Q: The target is the protein-export protein SecB from Paramagnetospirillum magneticum.

Target sequence: MTDAQTPSEDLPQLQVNMQYIKDLSFEIPGAPHSFIEMQGKNPEIPIHVDVNVGNVGANAYEVVLHLKIEALLDGKALFILELAYAGVFTLNLPEEQIHPVLLIECPRLLFPFARNIVADMTRDGGLPPLLLQPLDFVELYRARAAEMNAQQGQA

Starting nanobody: QVQLVETGGGLVQPGGSLRLSCTASGFSIGIYSMNWVRQAPGKGLEWLSRISALGDPTKYADSVKGRFTISRDNAKNTLYLQMNSLQPDDTAVYFCAREKLSLSASPGEFDSWGQGTQVTVSS

The two are predicted to dock like this:
């Protein structure tokens, strides 16, 4: 028996209660010289993604999409952007759907806003706007689940 | 506010049994993977058992496999550890722990702990 099996006819399965920037930092360590060094070059832009979940109520969750973007040219950081973009969600779903919704659907809903913040920050930083490609949260979730199963098999 | 409170410890003779409880508040226990960990006097932490949030089988340390059983009651928001055939080397403080829920977390990354309950096995 799961205690997540009591949705009401009138309650949405997923409600977005609020969204906010939880944390944002942006640095161009080599400014002003780095702008000259970038001319005519294509830096590497690795993107590190994480999603963290915390409770804020019985059926309410804070989902935080973490993005770390470090643009590199010849191993030197041209800019560093770190964003924690959060939403608070209420779920009225069966227990078996809660994990995939929190780790796939919720960050997918947050991503367009995070993507726009990244583009705005790079543009306002005097750089070409960085427009992130869509992330595959299903694949990220599957990779996490496969890693967890392999580690449990060793206990 | 997330809180875990362990109860059910005490003094028991060798071969005896105890059932530990861990009552959670501030979150639903059914959506987190939960663990039992113990610390014997003068020793480090020893992981004992894990009950998964979804789909995965329960796991036990070799030292307790066959003697201890982890379970939970989501309606009471409570985690249990049934301990049978207790021996003096099972004497320890027993903690329940909640695993962090994230894409990057590995098993054994805990973001909340109880204060512990003492189990003493002595004749």
């Amino acid at each position: 028996m799961t205690d997540a099996q009591t949705p009401s006819e009138d309650l949405p399965q997923l409600q977005v209660n609020m969204q906010y920037i939880k944390d944002l930092s942006f640095e161009i360590p080599g400014a002003p010289h780095s702008f000259i060094e970038m001319q005519g070059k294509n830096p590497e832009i690795p993107i590190h993604v994480d999603v963290n979940v915390g409770n804020v109520g019985a059926n309410a969750y804070e989902v935080v999409l973490h993005l770390k973007i470090e643009a590199l040219l010849d191993g030197k950081a041209l800019f560093i952007l770190e964003l924690a973009y959060a939403g608070v969600f209420t779920l009225n779903l069966p227990e078996e759907q809660i994990h995939p919704v929190l780790l796939i659907e919720c960050p997918r809903l947050l991503f367009p806003f995070a993507r726009n913040i990244v583009a705005d920050m790079t543009r306002d930083g005097g750089l070409p706007p960085l427009l992130l490609q869509p992330l595959d949260f299903v694949e990220l979730y599957r990779a996490r689940a496969a890693e967890m199963n392999a580690q449990q098999g060793q206990a | 506010q997330v809180q875990l409170v362990e109860t059910g410890g005490g003094l028991v003779q060798p071969g005896g049994s105890l059932r530990l409880s861990c009552t959670a508040s501030g979150f639903s226990i059914g959506i987190y993977s939960m663990n039992w960990v113990r610390q014997a006097p003068g020793k480090g932490l020893e992981w004992l058992s894990r009950i998964s949030a979804l789909g995965d089988p329960t796991k036990y340390a070799d030292s307790v496999k066959g003697r201890f059983t982890i379970s939970r009651d989501n309606a009471k928001n409570t985690l249990y550890l049934q301990m049978n055939s207790l021996q003096p080397d099972d004497t320890a403080v027993y903690f329940c722990a909640r695993e962090k829920l994230s894409l990057s977390a590995s098993p054994g990354e805990f973001d909340s702990w109880g204060q512990g309950t003492q189990v003493t096995v002595s004749s």

A: All structures and binding changes here are computed predictions, with no measurement to confirm them.

Q: Numbering each chain sequentially, the first trial makes G30E and Y32Q in the binder's CDR1. What happens?

A: Gly30 grazes target Glu95, and Tyr32 hydrogen-bonds to target Asn55. Predicted binding is greatly reduced, so the starting design remains the incumbent. No reliable pose emerges. Charge repulsion from Glu95 or loss of the tyrosine's bond could be responsible.

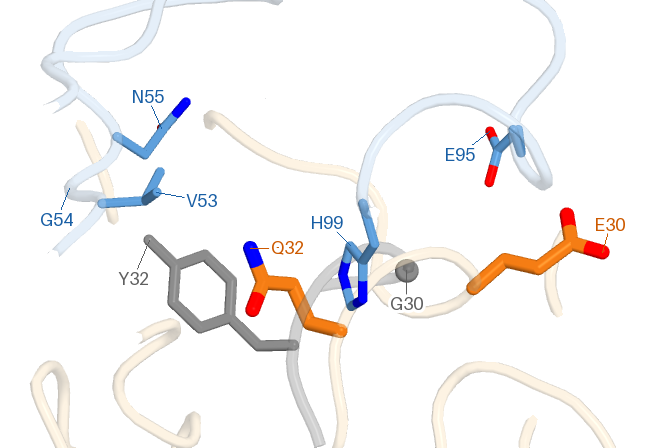
G30E and Y32Q near target Asn55 and Glu95, with old side chains gray, new ones orange and target residues blue. Only one of the repeated predictions is pictured each time, with dashes for its possible hydrogen bonds; only those that persist from model to model count as bonds in the text.

Q: What about S104I and A105L in CDR3?

A: Ser104 hydrogen-bonds to target Asp50 through both backbone and side chain, while Ala105 just reaches target Met148. The pair far outperforms the start in silico and becomes the incumbent. Ile104 keeps the backbone bond and rests against Asp50, and Leu105 lies against the target's helical Arg144, Glu147 and Met148. Added nonpolar burial probably outweighs packing lost at binder Pro107, though neither edit is tested alone.

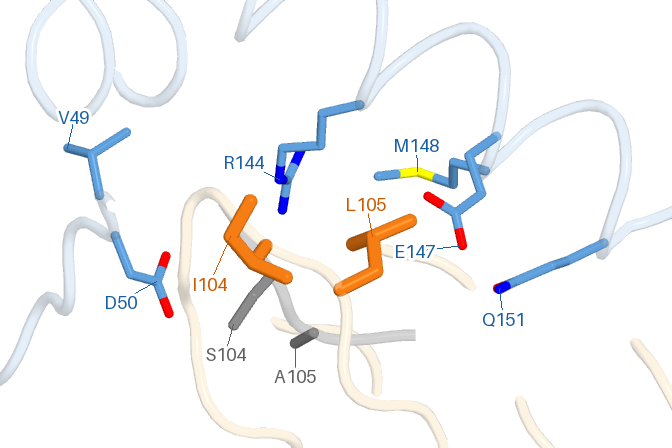
S104I and A105L beside target Asp50, Arg144, Glu147 and Met148.

Q: How do G26T and I104Y fare?

A: Gly26 skims target Asn55 and Gly57, and Ile104 sits against target Asp50. Predicted binding is sharply reduced, and the incumbent stays. There is no trustworthy pose to inspect, but a tyrosine ring may be too bulky beside the strand carrying Asp50.

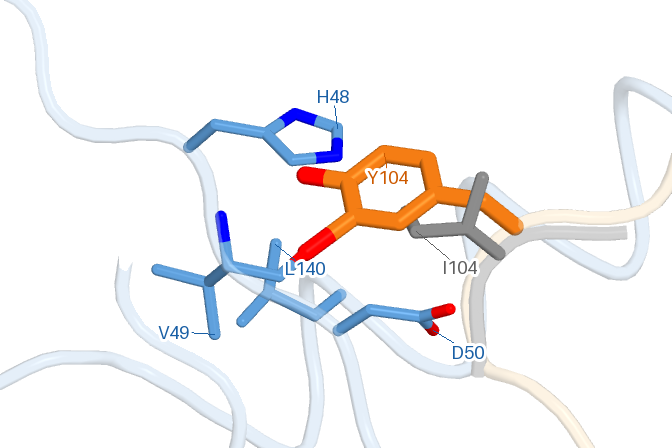
I104Y near target Val49, Asp50 and Leu140.

Q: And P57S with L103W?

A: Pro57 contacts target Gln152. Binder Leu103 makes backbone hydrogen bonds to target Asp50 and Val51 and nestles among target Val51, Leu103, Leu140 and Tyr141. This variant badly underperforms in silico and is dropped. Its placement is uncertain; plausibly, tryptophan overfills a hydrophobic pocket suited to leucine.

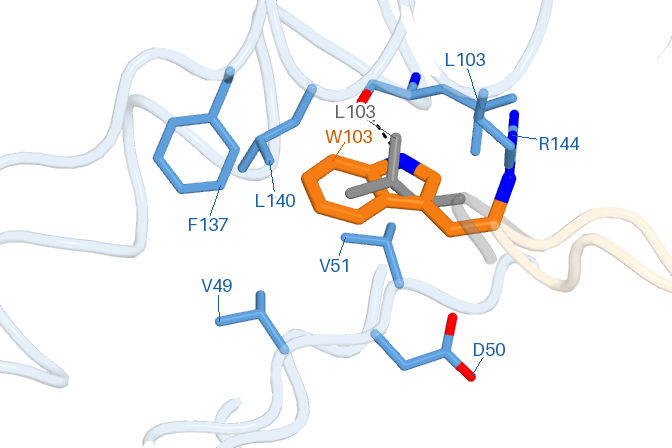
L103W among target Val51, Leu103, Phe137 and Leu140.

Q: What do S52G and L54V do in CDR2?

A: Ser52 has no lasting contact, whereas Leu54 leans on target Glu95 and His99. Predicted binding is essentially unchanged, so the incumbent is kept. Neither new residue holds a contact, and binder Lys100 loses its hydrogen bond to target Asn52. Binder Asp56 now meets target Met148, perhaps offsetting those losses.

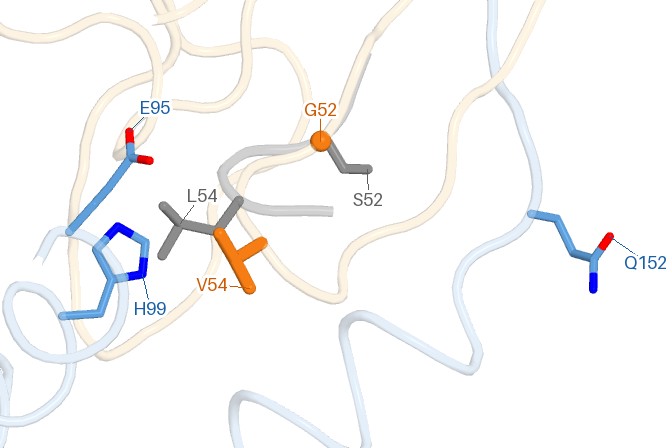
S52G and L54V with target Glu95, His99 and Gln152.

Q: What comes of K100S and L105P?

A: Lys100 touches and hydrogen-bonds to target Asn52, and Leu105 covers target Arg144, Glu147 and Met148. With predicted binding greatly reduced, both edits are discarded. No dependable pose is found. Proline may remove the leucine's packing and distort CDR3, but the serine's share is unknown.

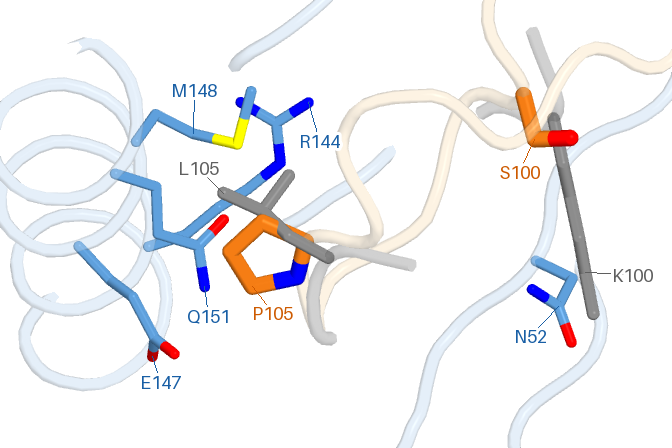
K100S and L105P near target Asn52, Arg144, Glu147 and Met148.

Q: How about S52L with D56N?

A: Neither Ser52 nor Asp56 steadily touches the target in the incumbent. Predicted binding is improved, and both edits carry forward. Leu52 reaches target Met148 and Gln152, and the backbone of binder Thr58 bonds to Gln152, although binder Lys100 lets go of target Asn52. Asn56 finds no steady partner, so leucine's new packing on the helix is a plausible explanation, though its effect is not isolated.

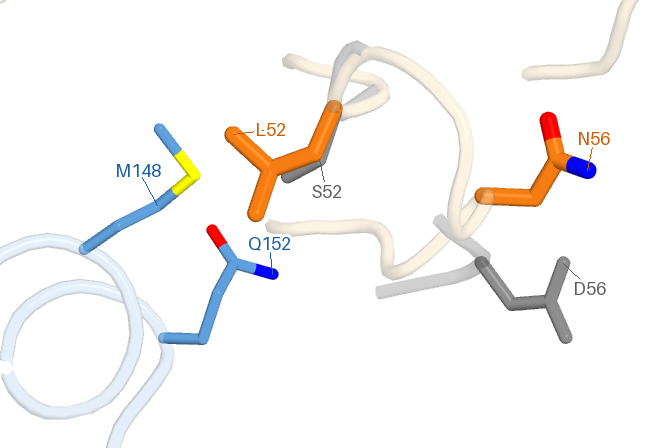
S52L and D56N with target Met148 and Gln152.

Q: What follows from F27L and Y32G?

A: Phe27 brushes target Asn55, to which Tyr32 hydrogen-bonds. The design underperforms in silico by a wide margin, leaving the incumbent in place. Without a reliable pose the cause is uncertain, but removing two aromatic rings and adding a flexible glycine could loosen CDR1.

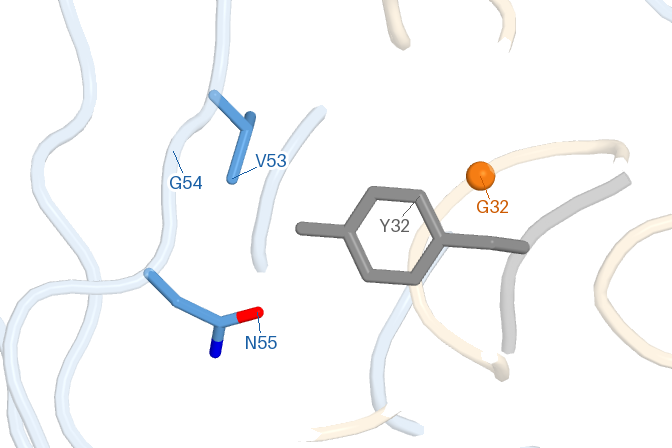
Y32G beside target Val53, Gly54 and Asn55.

Q: And L52W with L101V?

A: Leu52 contacts target Met148 and Gln152. Leu101 pairs backbone to backbone with target Val53 and packs against it and target His99. Predicted binding is reduced, and neither edit is kept. Trp52 retains only Met148, while Val101 keeps its Val53 contacts but loses His99. CDR1 contacts also rearrange, with binder Ile31 losing its backbone bond to His99. Valine may be too short, or tryptophan an awkward fit.

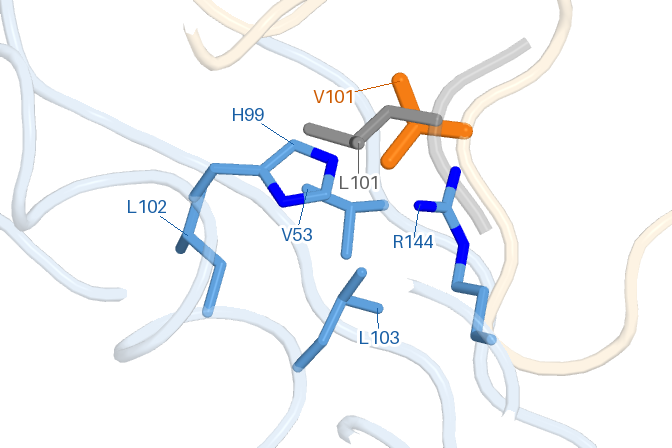
L101V near target Val53, His99 and Leu102.

Q: What does S33N do alone?

A: Ser33 has no stable contact with the target. The variant outperforms the incumbent in silico and replaces it. Asn33 only grazes target Met148, and hydrogen bonds from binder Ser28 to target Glu95 and binder Thr58 to target Gln152 disappear. The gain belongs to this edit, but the contacts do not explain it.

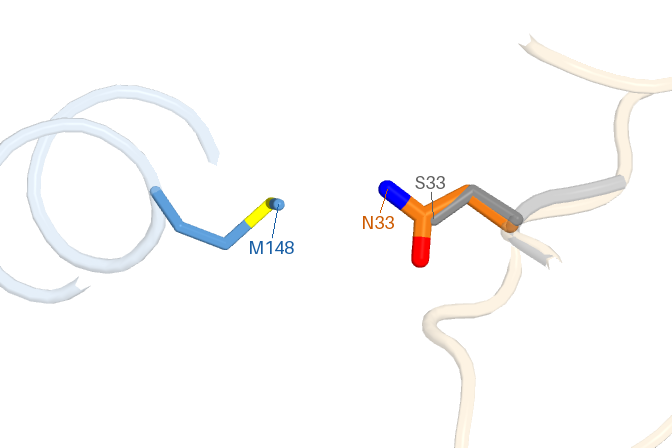
S33N with target Met148.

Q: How do R50L and T58L compare?

A: Arg50 hydrogen-bonds to target Gln151 and Gln152, and Thr58 lightly touches the latter. Predicted binding is reduced, so the incumbent stands. Neither leucine engages the target, although binder Ser28 regains its bond to target Glu95. The likely cost is that a leucine side chain cannot donate hydrogen bonds to the glutamines as arginine does.

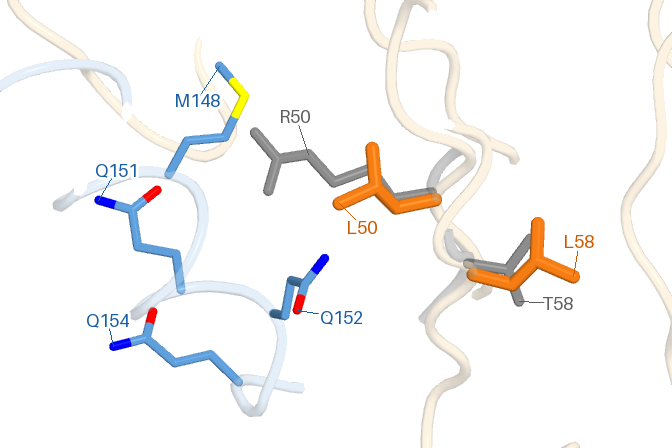
R50L and T58L near target Gln151 and Gln152.

Q: What about G26W with Y32Q?

A: Gly26 sits at the fringe of target Asn55 and Gly57, and Tyr32 bonds to Asn55. The pair underperforms in silico and is set aside. Trp26 gains packing against target Val56 and Gly57, but Gln32 scarcely reaches Asn55, and binder Ile31 loses target Tyr61. The new packing apparently fails to make up for these losses, consistent with the other trials that replace Tyr32.

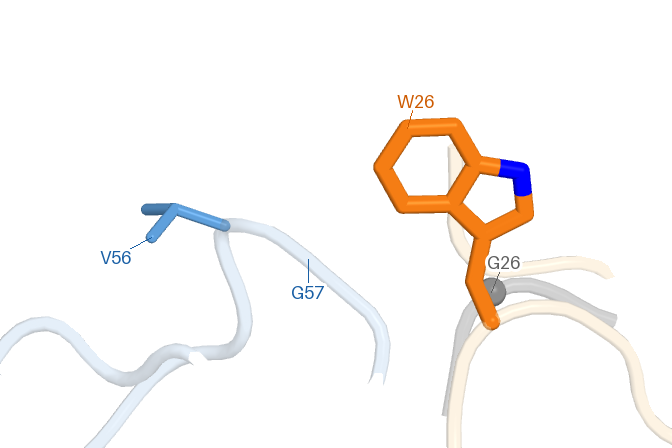
G26W beside target Val56 and Gly57.

Q: What happens with L52S and P107K?

A: Leu52 rests on target Met148 and Gln152, and Pro107 on target Gln151. Predicted binding is strongly reduced, and the incumbent holds. Both replacements merely brush those partners. Binder Arg50 also loses its bond to Gln152, and binder Leu54 its contact with target Glu96. Thinner packing along the helix probably contributes, and losing proline may make CDR3 floppier.

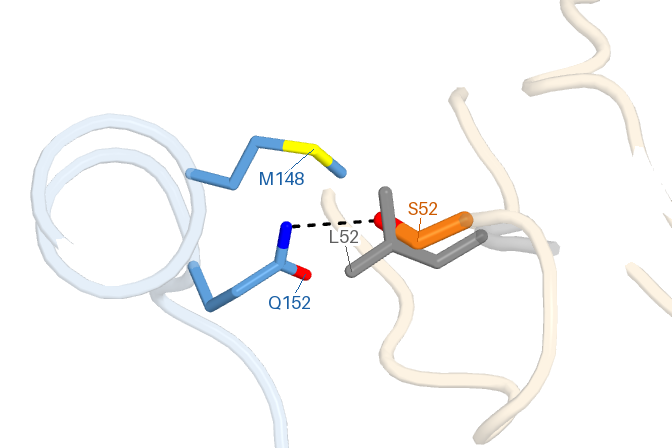
L52S with target Met148 and Gln152.

Q: And L54N with K100P?

A: Leu54 lies against target Glu95, Glu96 and His99, and Lys100 against target Asn52. This design underperforms in silico and is not retained. Asn54 hardly touches Glu96, while the Pro100 backbone bonds to target Arg144. The binder shifts, gaining some contacts, but its Ile31 loses target Tyr61 and His99, and its Tyr32 loses the bond to target Asn55. Either lost leucine packing or proline's backbone constraint might drive the shift.

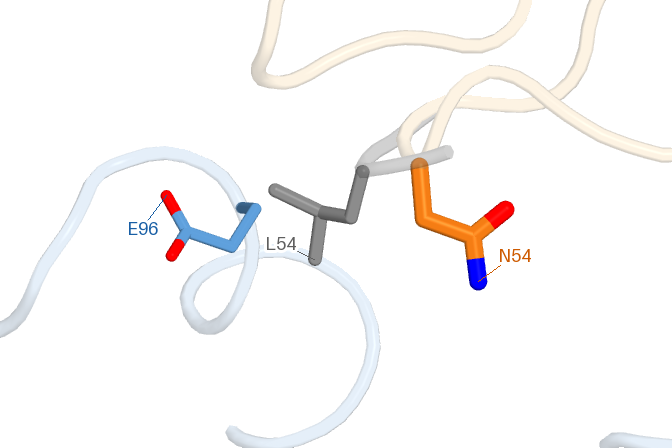
L54N near target Glu96, with the old binder laid onto the new pose.

Q: What does I29L do?

A: Ile29 makes no persistent target contact. Predicted binding is about unchanged, and the incumbent remains. Leu29 makes none either, so this conservative swap probably leaves the interface undisturbed.

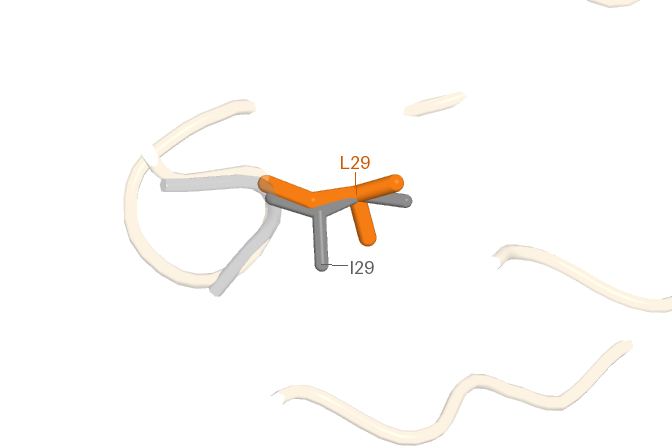
I29L, with no target residue close enough to be drawn.

Q: Which design is best overall?

A: The one carrying S33N, S52L, D56N, S104I and A105L. It far outperforms the start in silico, and its interface is confidently predicted.

Final sequence: QVQLVETGGGLVQPGGSLRLSCTASGFSIGIYNMNWVRQAPGKGLEWLSRILALGNPTKYADSVKGRFTISRDNAKNTLYLQMNSLQPDDTAVYFCAREKLSLILSPGEFDSWGQGTQVTVSS

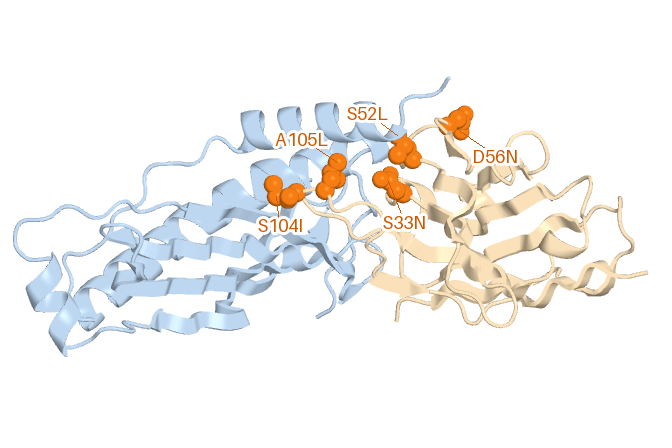
The whole final complex, with the target pale blue, the binder pale orange and side chains that differ from the start as orange spheres.

Q: What does this target want from a binder?

A: The predictions favor a CDR3 whose backbone pairs with the target strand at Asp50, Val51 and Val53, and whose side chains are medium-sized and aliphatic. Binder Leu101 reaches target His99, binder Leu103 fills the hydrophobic pocket, and binder Ile104 and Leu105 cover the adjoining strand and helix.

Around that core, they favor binder Leu52, Pro107 and the hydrogen-bond donor Arg50 along the target helix bearing Met148, Gln151 and Gln152. In CDR1, they favor Ile31 against target Tyr61 and Ile98, Tyr32 bonded to target Asn55, and, for unclear reasons, Asn33.

They disfavor designs with large aromatics at binder positions 52, 103 or 104, proline at 100 or 105, serine at 52 with lysine at 107, or replacements for Tyr32 or Arg50. Each of these warnings comes from paired edits, so the blame on any single position remains an inference.